# A nanobody against a mobile element protein

The starting design is a 115-residue nanobody modelled against a mobile element protein from Pseudomonadota, possibly just one domain of it. All structures and binding outcomes here are computed predictions, not experimental measurements.

Target: MDNATLIGIDLGKHTFHLHGQDSKGKAVFRKKLSRKQLIEFFSIFHACTIVMEACAGLHYMARKLATFGHMVNLISPQFVRPFVK

Starting nanobody: EVQLVESGGGLVQAGESLRLSCAASGSIPSFNLAGWYRQPPGKQREGVAAIDSDDDTAYAESVKGRFAISKANAKNTVYLQMNSLRPEDTAVYYCKVVRDGITYWGQGTQVTVSS

Residues are numbered sequentially along each chain, not by an antibody scheme. The nanobody lies across two helical stretches of the target. In CDR1, Asn32 touches target Thr67, and Leu33 spans target Ser43 and Phe68. In CDR2, Ala50 and Ala58 meet target Ser43 and Glu40, while Asp52 and Asp54 form salt bridges with target Lys64. Val98 in CDR3 leans on target Phe68, and framework Tyr37 hydrogen-bonds to the target backbone at Ile44 and Phe45.

Each design is compared with the parent sequence, the best one up to that point.

## Beside target Glu40 and Phe68

The first edit is Ala58→Asn, replacing a methyl group that rests against target Glu40. If the binder takes it on, its engagement with the target will likely be impaired. The model finds no dependable placement for the variant, so contacts cannot explain the loss.

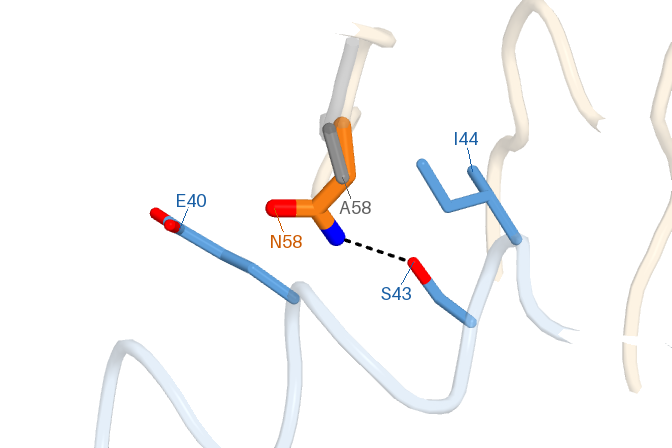
Ala58→Asn near target Glu40, Ser43 and Ile44, with the old side chain gray, the new one orange and target residues blue. Here and below, any dashes link polar atoms that lie close in one sampled model; the text goes by what most predictions agree on, which may be fewer bonds.

Next the binder is altered by Val98→Tyr, at a contact with target Phe68. Its predicted grip is thereby loosened. The binding arrangement becomes uncertain, perhaps because the ring needs more room than valine leaves.

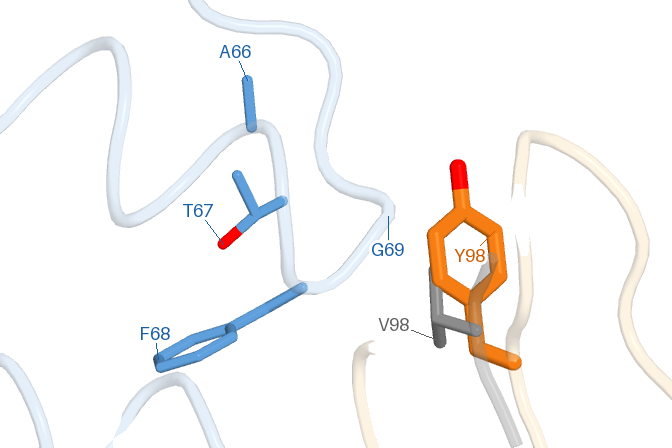
Val98→Tyr beside target Thr67, Phe68 and Gly69.

Leu33→Val/Val98→Ser shrinks two side chains that touch target Phe68, the first of which also reaches Ser43. This variant's computed affinity decreases, and it docks unreliably. Less nonpolar cover for the target's ring is a plausible cause, though the two edits cannot be separated.

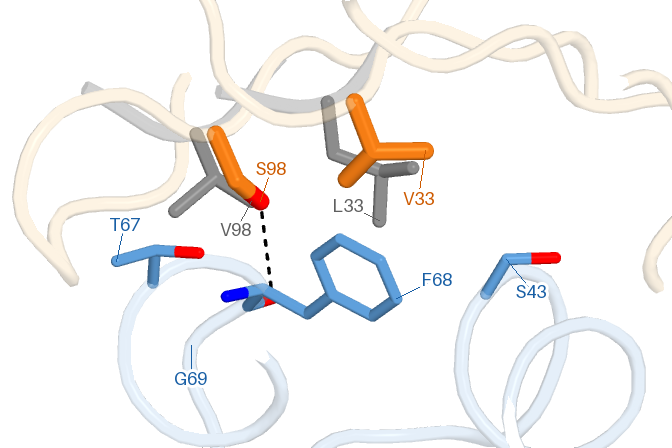
Leu33→Val/Val98→Ser with target Ser43, Thr67, Phe68 and Gly69.

Leu33→Glu puts a charge where leucine meets target Ser43 and Phe68. With this edit, engagement will likely be severely impaired. No clear binding mode emerges. A carboxylate is costly to strip of water, and a phenyl ring probably offers little in return.

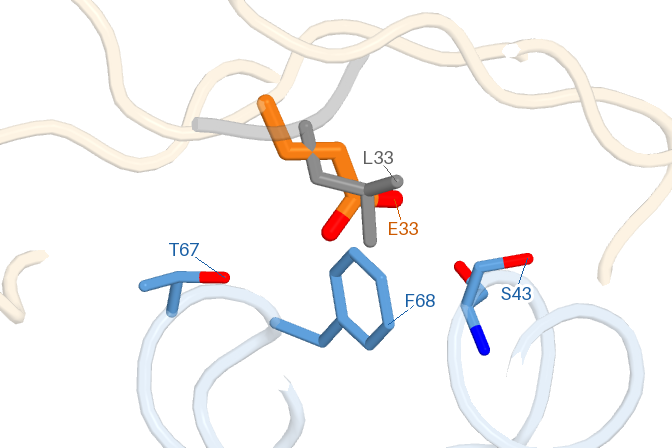
Leu33→Glu facing target Ser43, Thr67 and Phe68.

## CDR1 and CDR2 across the helices

Asp52→Trp replaces an acid that pairs with target Lys64 and touches Phe68. The modelled grip is greatly loosened, leaving the nanobody's position in doubt. Tryptophan cannot form the salt bridge, and its bulk may add crowding.

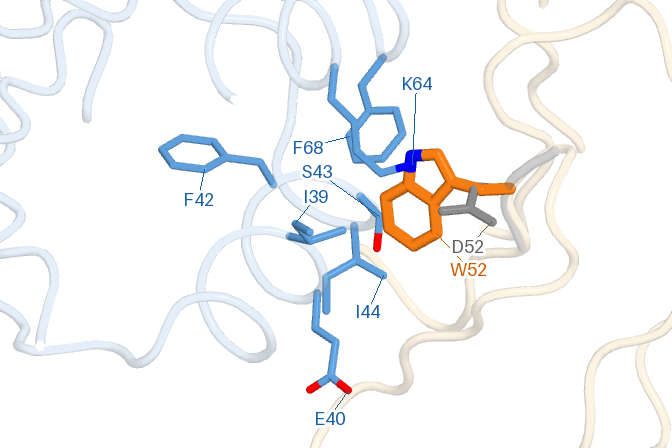
Asp52→Trp, overlaid on the parent's pose, among target residues including Ile39, Ser43, Lys64 and Phe68.

Pro29→Ser/Leu33→Ala changes a proline with no lasting target contact and the leucine against target Ser43 and Phe68. Predicted affinity decreases sharply, and no trustworthy complex results. Alanine may leave a gap, but losing proline could also make CDR1 more flexible.

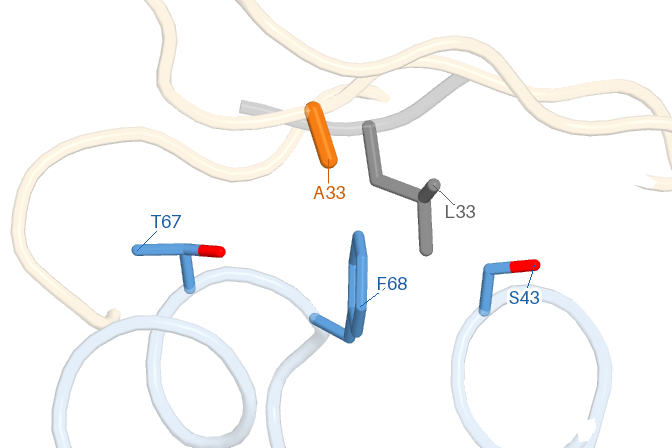
Leu33→Ala near target Ser43, Thr67 and Phe68.

Ala50→Ser/Ala58→Ile alters the small residues resting on target Ser43 and Glu40, respectively. If the binder takes on both, engagement will likely be much weaker. Its placement is unresolved, and either the added hydroxyl or the branched bulk could be responsible.

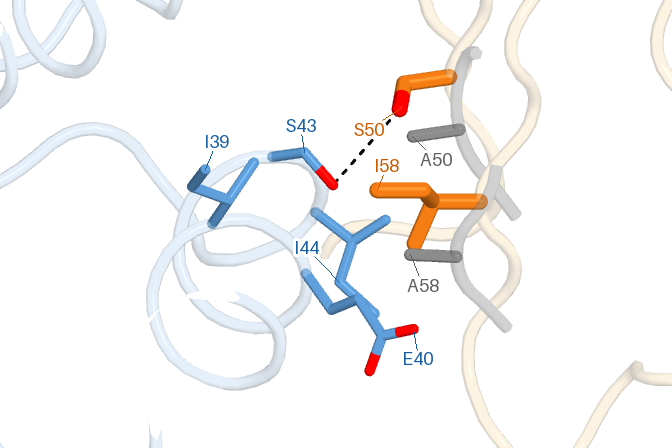
Ala50→Ser/Ala58→Ile along target Ile39, Glu40, Ser43 and Ile44.

The binder is then altered by Leu33→Tyr, again between target Ser43 and Phe68. Its predicted grip is tightened, and this design becomes the parent sequence. Tyrosine keeps both contacts and adds a hydrogen bond to the Ser43 backbone. Its ring and polar tip seem to suit a site offering both an aromatic neighbor and exposed backbone.

The surrounding contacts shift too. Binder Lys96 gains a hydrogen bond to the target's Phe68 backbone, Val98 reaches target Gly69, and Tyr37 trades its hydrogen bond with target Ile44 for packing. Binder Asn32 and Asp52 lose touch with target Thr67 and Phe68, respectively.

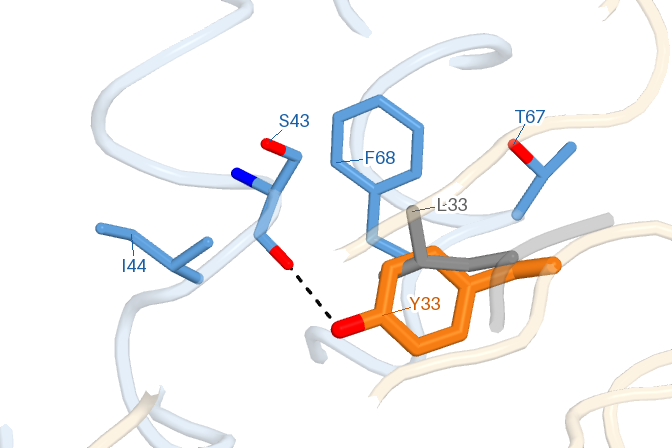
Leu33→Tyr with target Ser43, Ile44, Thr67 and Phe68.

Ala58→Val enlarges the side chain touching target Glu40. The variant's computed affinity decreases steeply. Valine reaches target Ser43 and Ile44 as well, and binder Asn32 regains target Thr67, but Tyr37 loses its hydrogen bond to the target's Phe45 backbone. The branched side chain may nudge the nanobody out of register, so extra contacts need not mean a better fit.

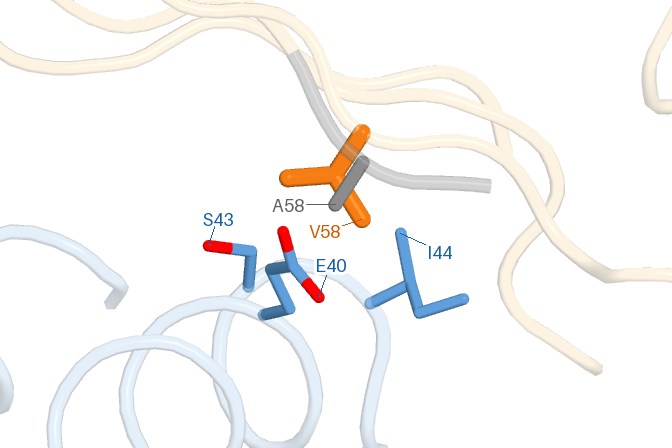
Ala58→Val against target Glu40, Ser43 and Ile44.

Tyr59→Lys changes a residue that only grazes target Ile44. Engagement will likely be preserved, and the parent sequence stays. Lysine is just as peripheral, which probably explains why the new charge matters so little.

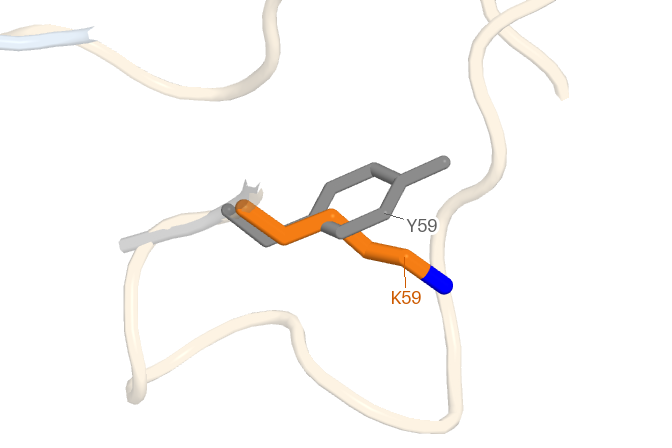
Tyr59→Lys, with no target residue near enough to be drawn.

Tyr33→Trp replaces the side chain that hydrogen-bonds to the target's Ser43 backbone and lies against Phe68. The modelled grip is drastically loosened, with no settled docking. Being aromatic appears insufficient, since tryptophan is wider and lacks tyrosine's hydroxyl.

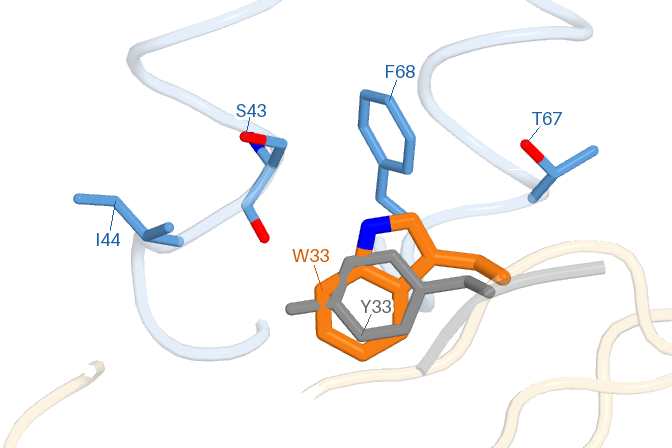
Tyr33→Trp amid target Ser43, Ile44, Thr67 and Phe68.

## Target Lys64 and the neighboring surface

Asp52→Glu lengthens the acid paired with target Lys64. This variant's predicted affinity decreases. Glutamate keeps the salt bridge and touches target Phe68, but binder Asp54 loses its own bridge to Lys64. The longer acid may share the lysine less well.

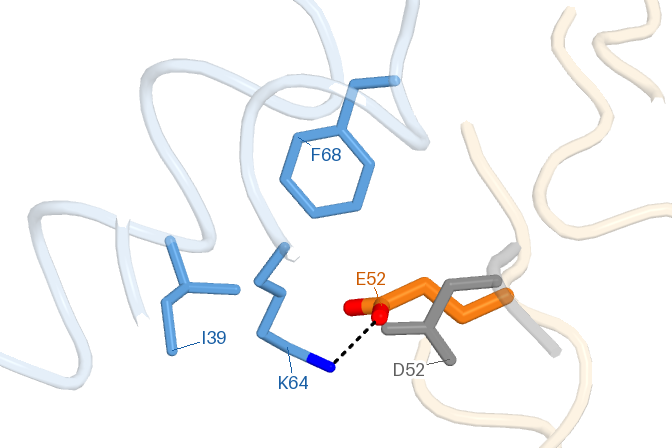
Asp52→Glu near target Ile39, Lys64 and Phe68.

Asp52→Asn keeps the shape of target Lys64's partner but removes its charge. If the binder takes on this edit, engagement will likely be badly impaired. The complex is no longer modelled with confidence. Since the size hardly changes, the missing charge is the probable cause.

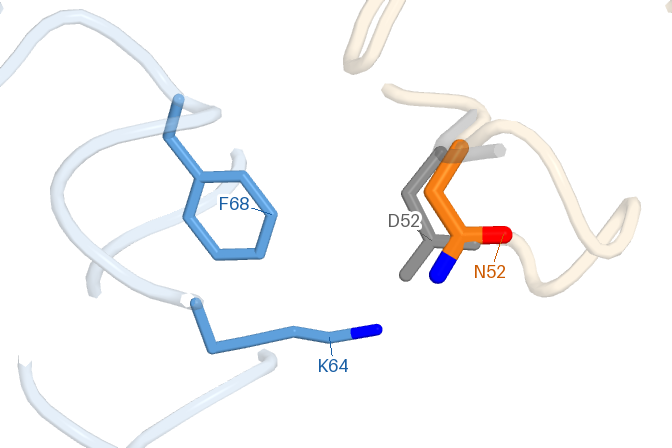
Asp52→Asn, overlaid on the parent's pose, beside target Lys64 and Phe68.

The binder is next altered by Ala58→Asn/Thr103→Ile. The alanine touches target Glu40, while the threonine, in CDR3, just brushes target Gly69. The predicted grip is tightened, and both edits enter the parent sequence. Asn58 stays against Glu40 and hydrogen-bonds to its backbone and to target Ser43, while Ile103 settles onto Gly69.

An amide suits that polar patch, and glycine leaves room for a nonpolar neighbor. Yet Ala58→Asn alone was unfavorable in the starting design. The gain could come from Ile103, from Asn58 fitting better with Tyr33 present, or from both.

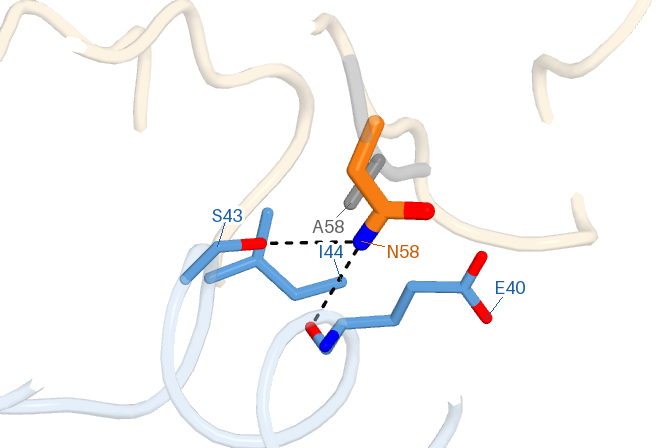
Ala58→Asn beside target Glu40, Ser43 and Ile44.

Tyr33→Pro removes the ring that links target Ser43 and Phe68. Computed affinity decreases sharply, and the binding geometry is uncertain. Proline has neither the reach nor the hydroxyl, and it may also distort the loop.

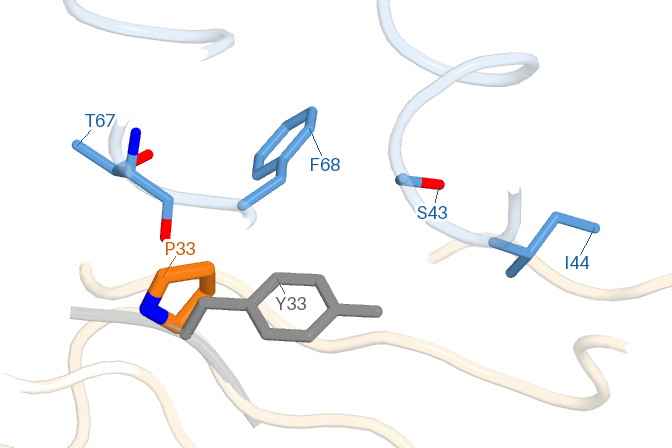
Tyr33→Pro, overlaid on the parent's pose, with target Ser43, Ile44, Thr67 and Phe68.

Asp52→Glu/Tyr59→Asn changes the partner of target Lys64 and the residue skimming target Ile44. Engagement will likely be preserved, so neither edit is kept. Glu52 again holds Lys64 and touches target Phe68 while binder Asp54 loses its bridge, and Asn59 remains marginal. The contacts do not explain why glutamate is tolerated here but not earlier.

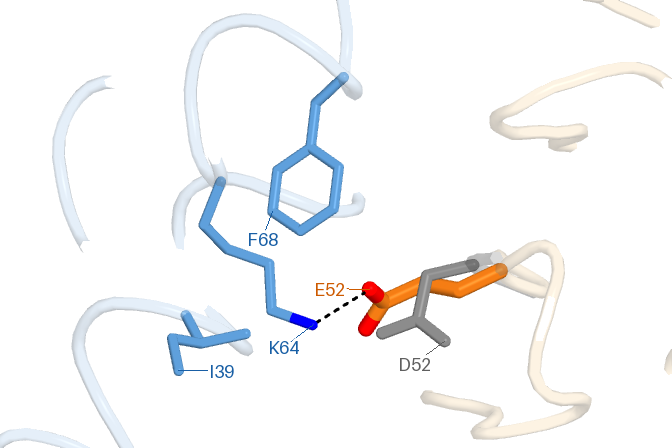
Asp52→Glu with target Ile39, Lys64 and Phe68.

## The edges at target Gly69 and Ile39

Val98→Thr swaps a methyl for a hydroxyl against target Phe68 and Gly69. The modelled grip is loosened. Threonine hydrogen-bonds to the target's Thr67 backbone but gives up both packing contacts. With the shape nearly unchanged, this suggests that nonpolar contact is worth more here than the new bond.

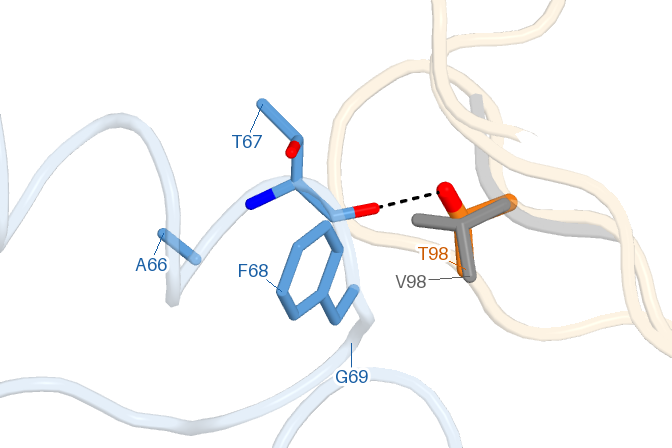
Val98→Thr next to target Ala66, Thr67, Phe68 and Gly69.

Asp56→Trp changes a CDR2 residue that has no consistent target contact. The variant's predicted affinity increases, making it the parent sequence. Tryptophan lies across target Ile39, Glu40 and Ser43, although binder Asp54 loses its bridge to target Lys64. The broad ring probably covers previously unused surface, and removing an acid near Glu40 may also help.

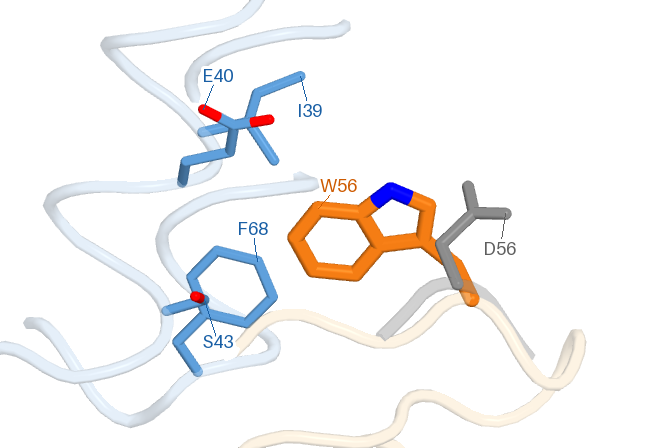
Asp56→Trp near target Ile39, Glu40, Ser43 and Phe68.

Asp52→Asn/Val98→Pro alters the acid paired with target Lys64 and the valine now resting on target Thr67 and Gly69. If the binder takes on both, engagement will likely be greatly impaired. No reliable arrangement is found. Asp52→Asn was already very damaging alone in an earlier parent, so proline's share is unknown.

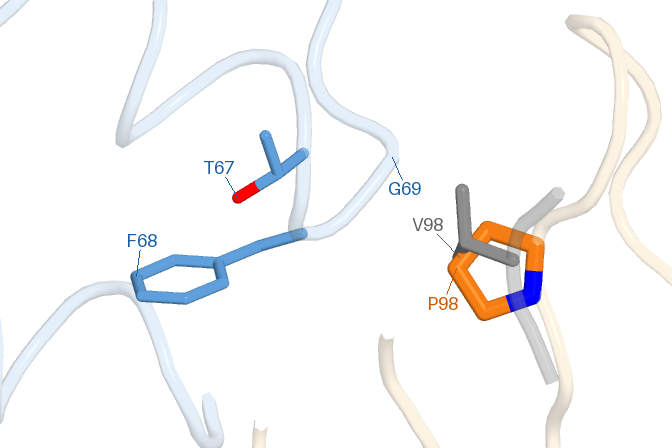
Val98→Pro, overlaid on the parent's pose, beside target Thr67, Phe68 and Gly69.

## What this target wants

The best design carries Leu33→Tyr/Asp56→Trp/Ala58→Asn/Thr103→Ile. It is predicted to bind far better than the starting nanobody, and its interface is modelled with confidence.

Final nanobody: EVQLVESGGGLVQAGESLRLSCAASGSIPSFNYAGWYRQPPGKQREGVAAIDSDDWTNYAESVKGRFAISKANAKNTVYLQMNSLRPEDTAVYYCKVVRDGIIYWGQGTQVTVSS

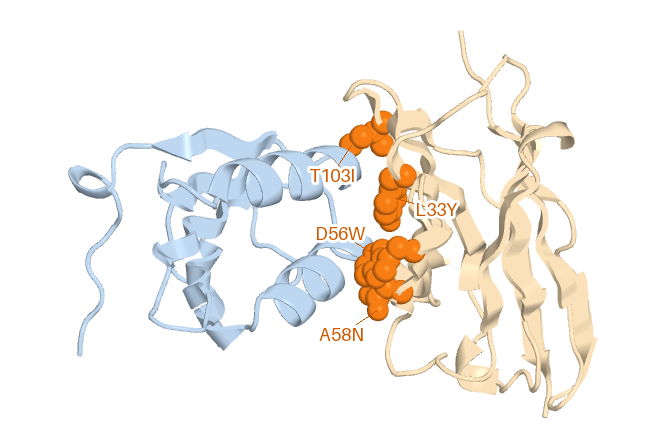
The final complex, with the target pale blue, the binder pale orange and side chains that differ from the start as orange spheres.

The predictions favor tyrosine at binder position 33, covering target Phe68 and bonding to the Ser43 backbone. They favor an acid at 52 for target Lys64, with aspartate the safer choice, and tryptophan at 56 over target Ile39, Glu40 and Ser43. Position 98 does best with a compact, nonpolar valine. Asn58 and Ile103, by target Glu40 and Gly69, are supported only as a pair. Binder Tyr37 and Lys96 supply further bonds to the target backbone, and Ala50 sits against target Ser43, whereas position 59 appears tolerant.

The same predictions argue against neutral residues at 52, branched hydrophobic ones at 58, and polar or bulky ones at 98. At 33, they disfavor acidic or short side chains and the wider tryptophan ring. Added bulk looks most useful where it reaches free target surface without disturbing these central contacts.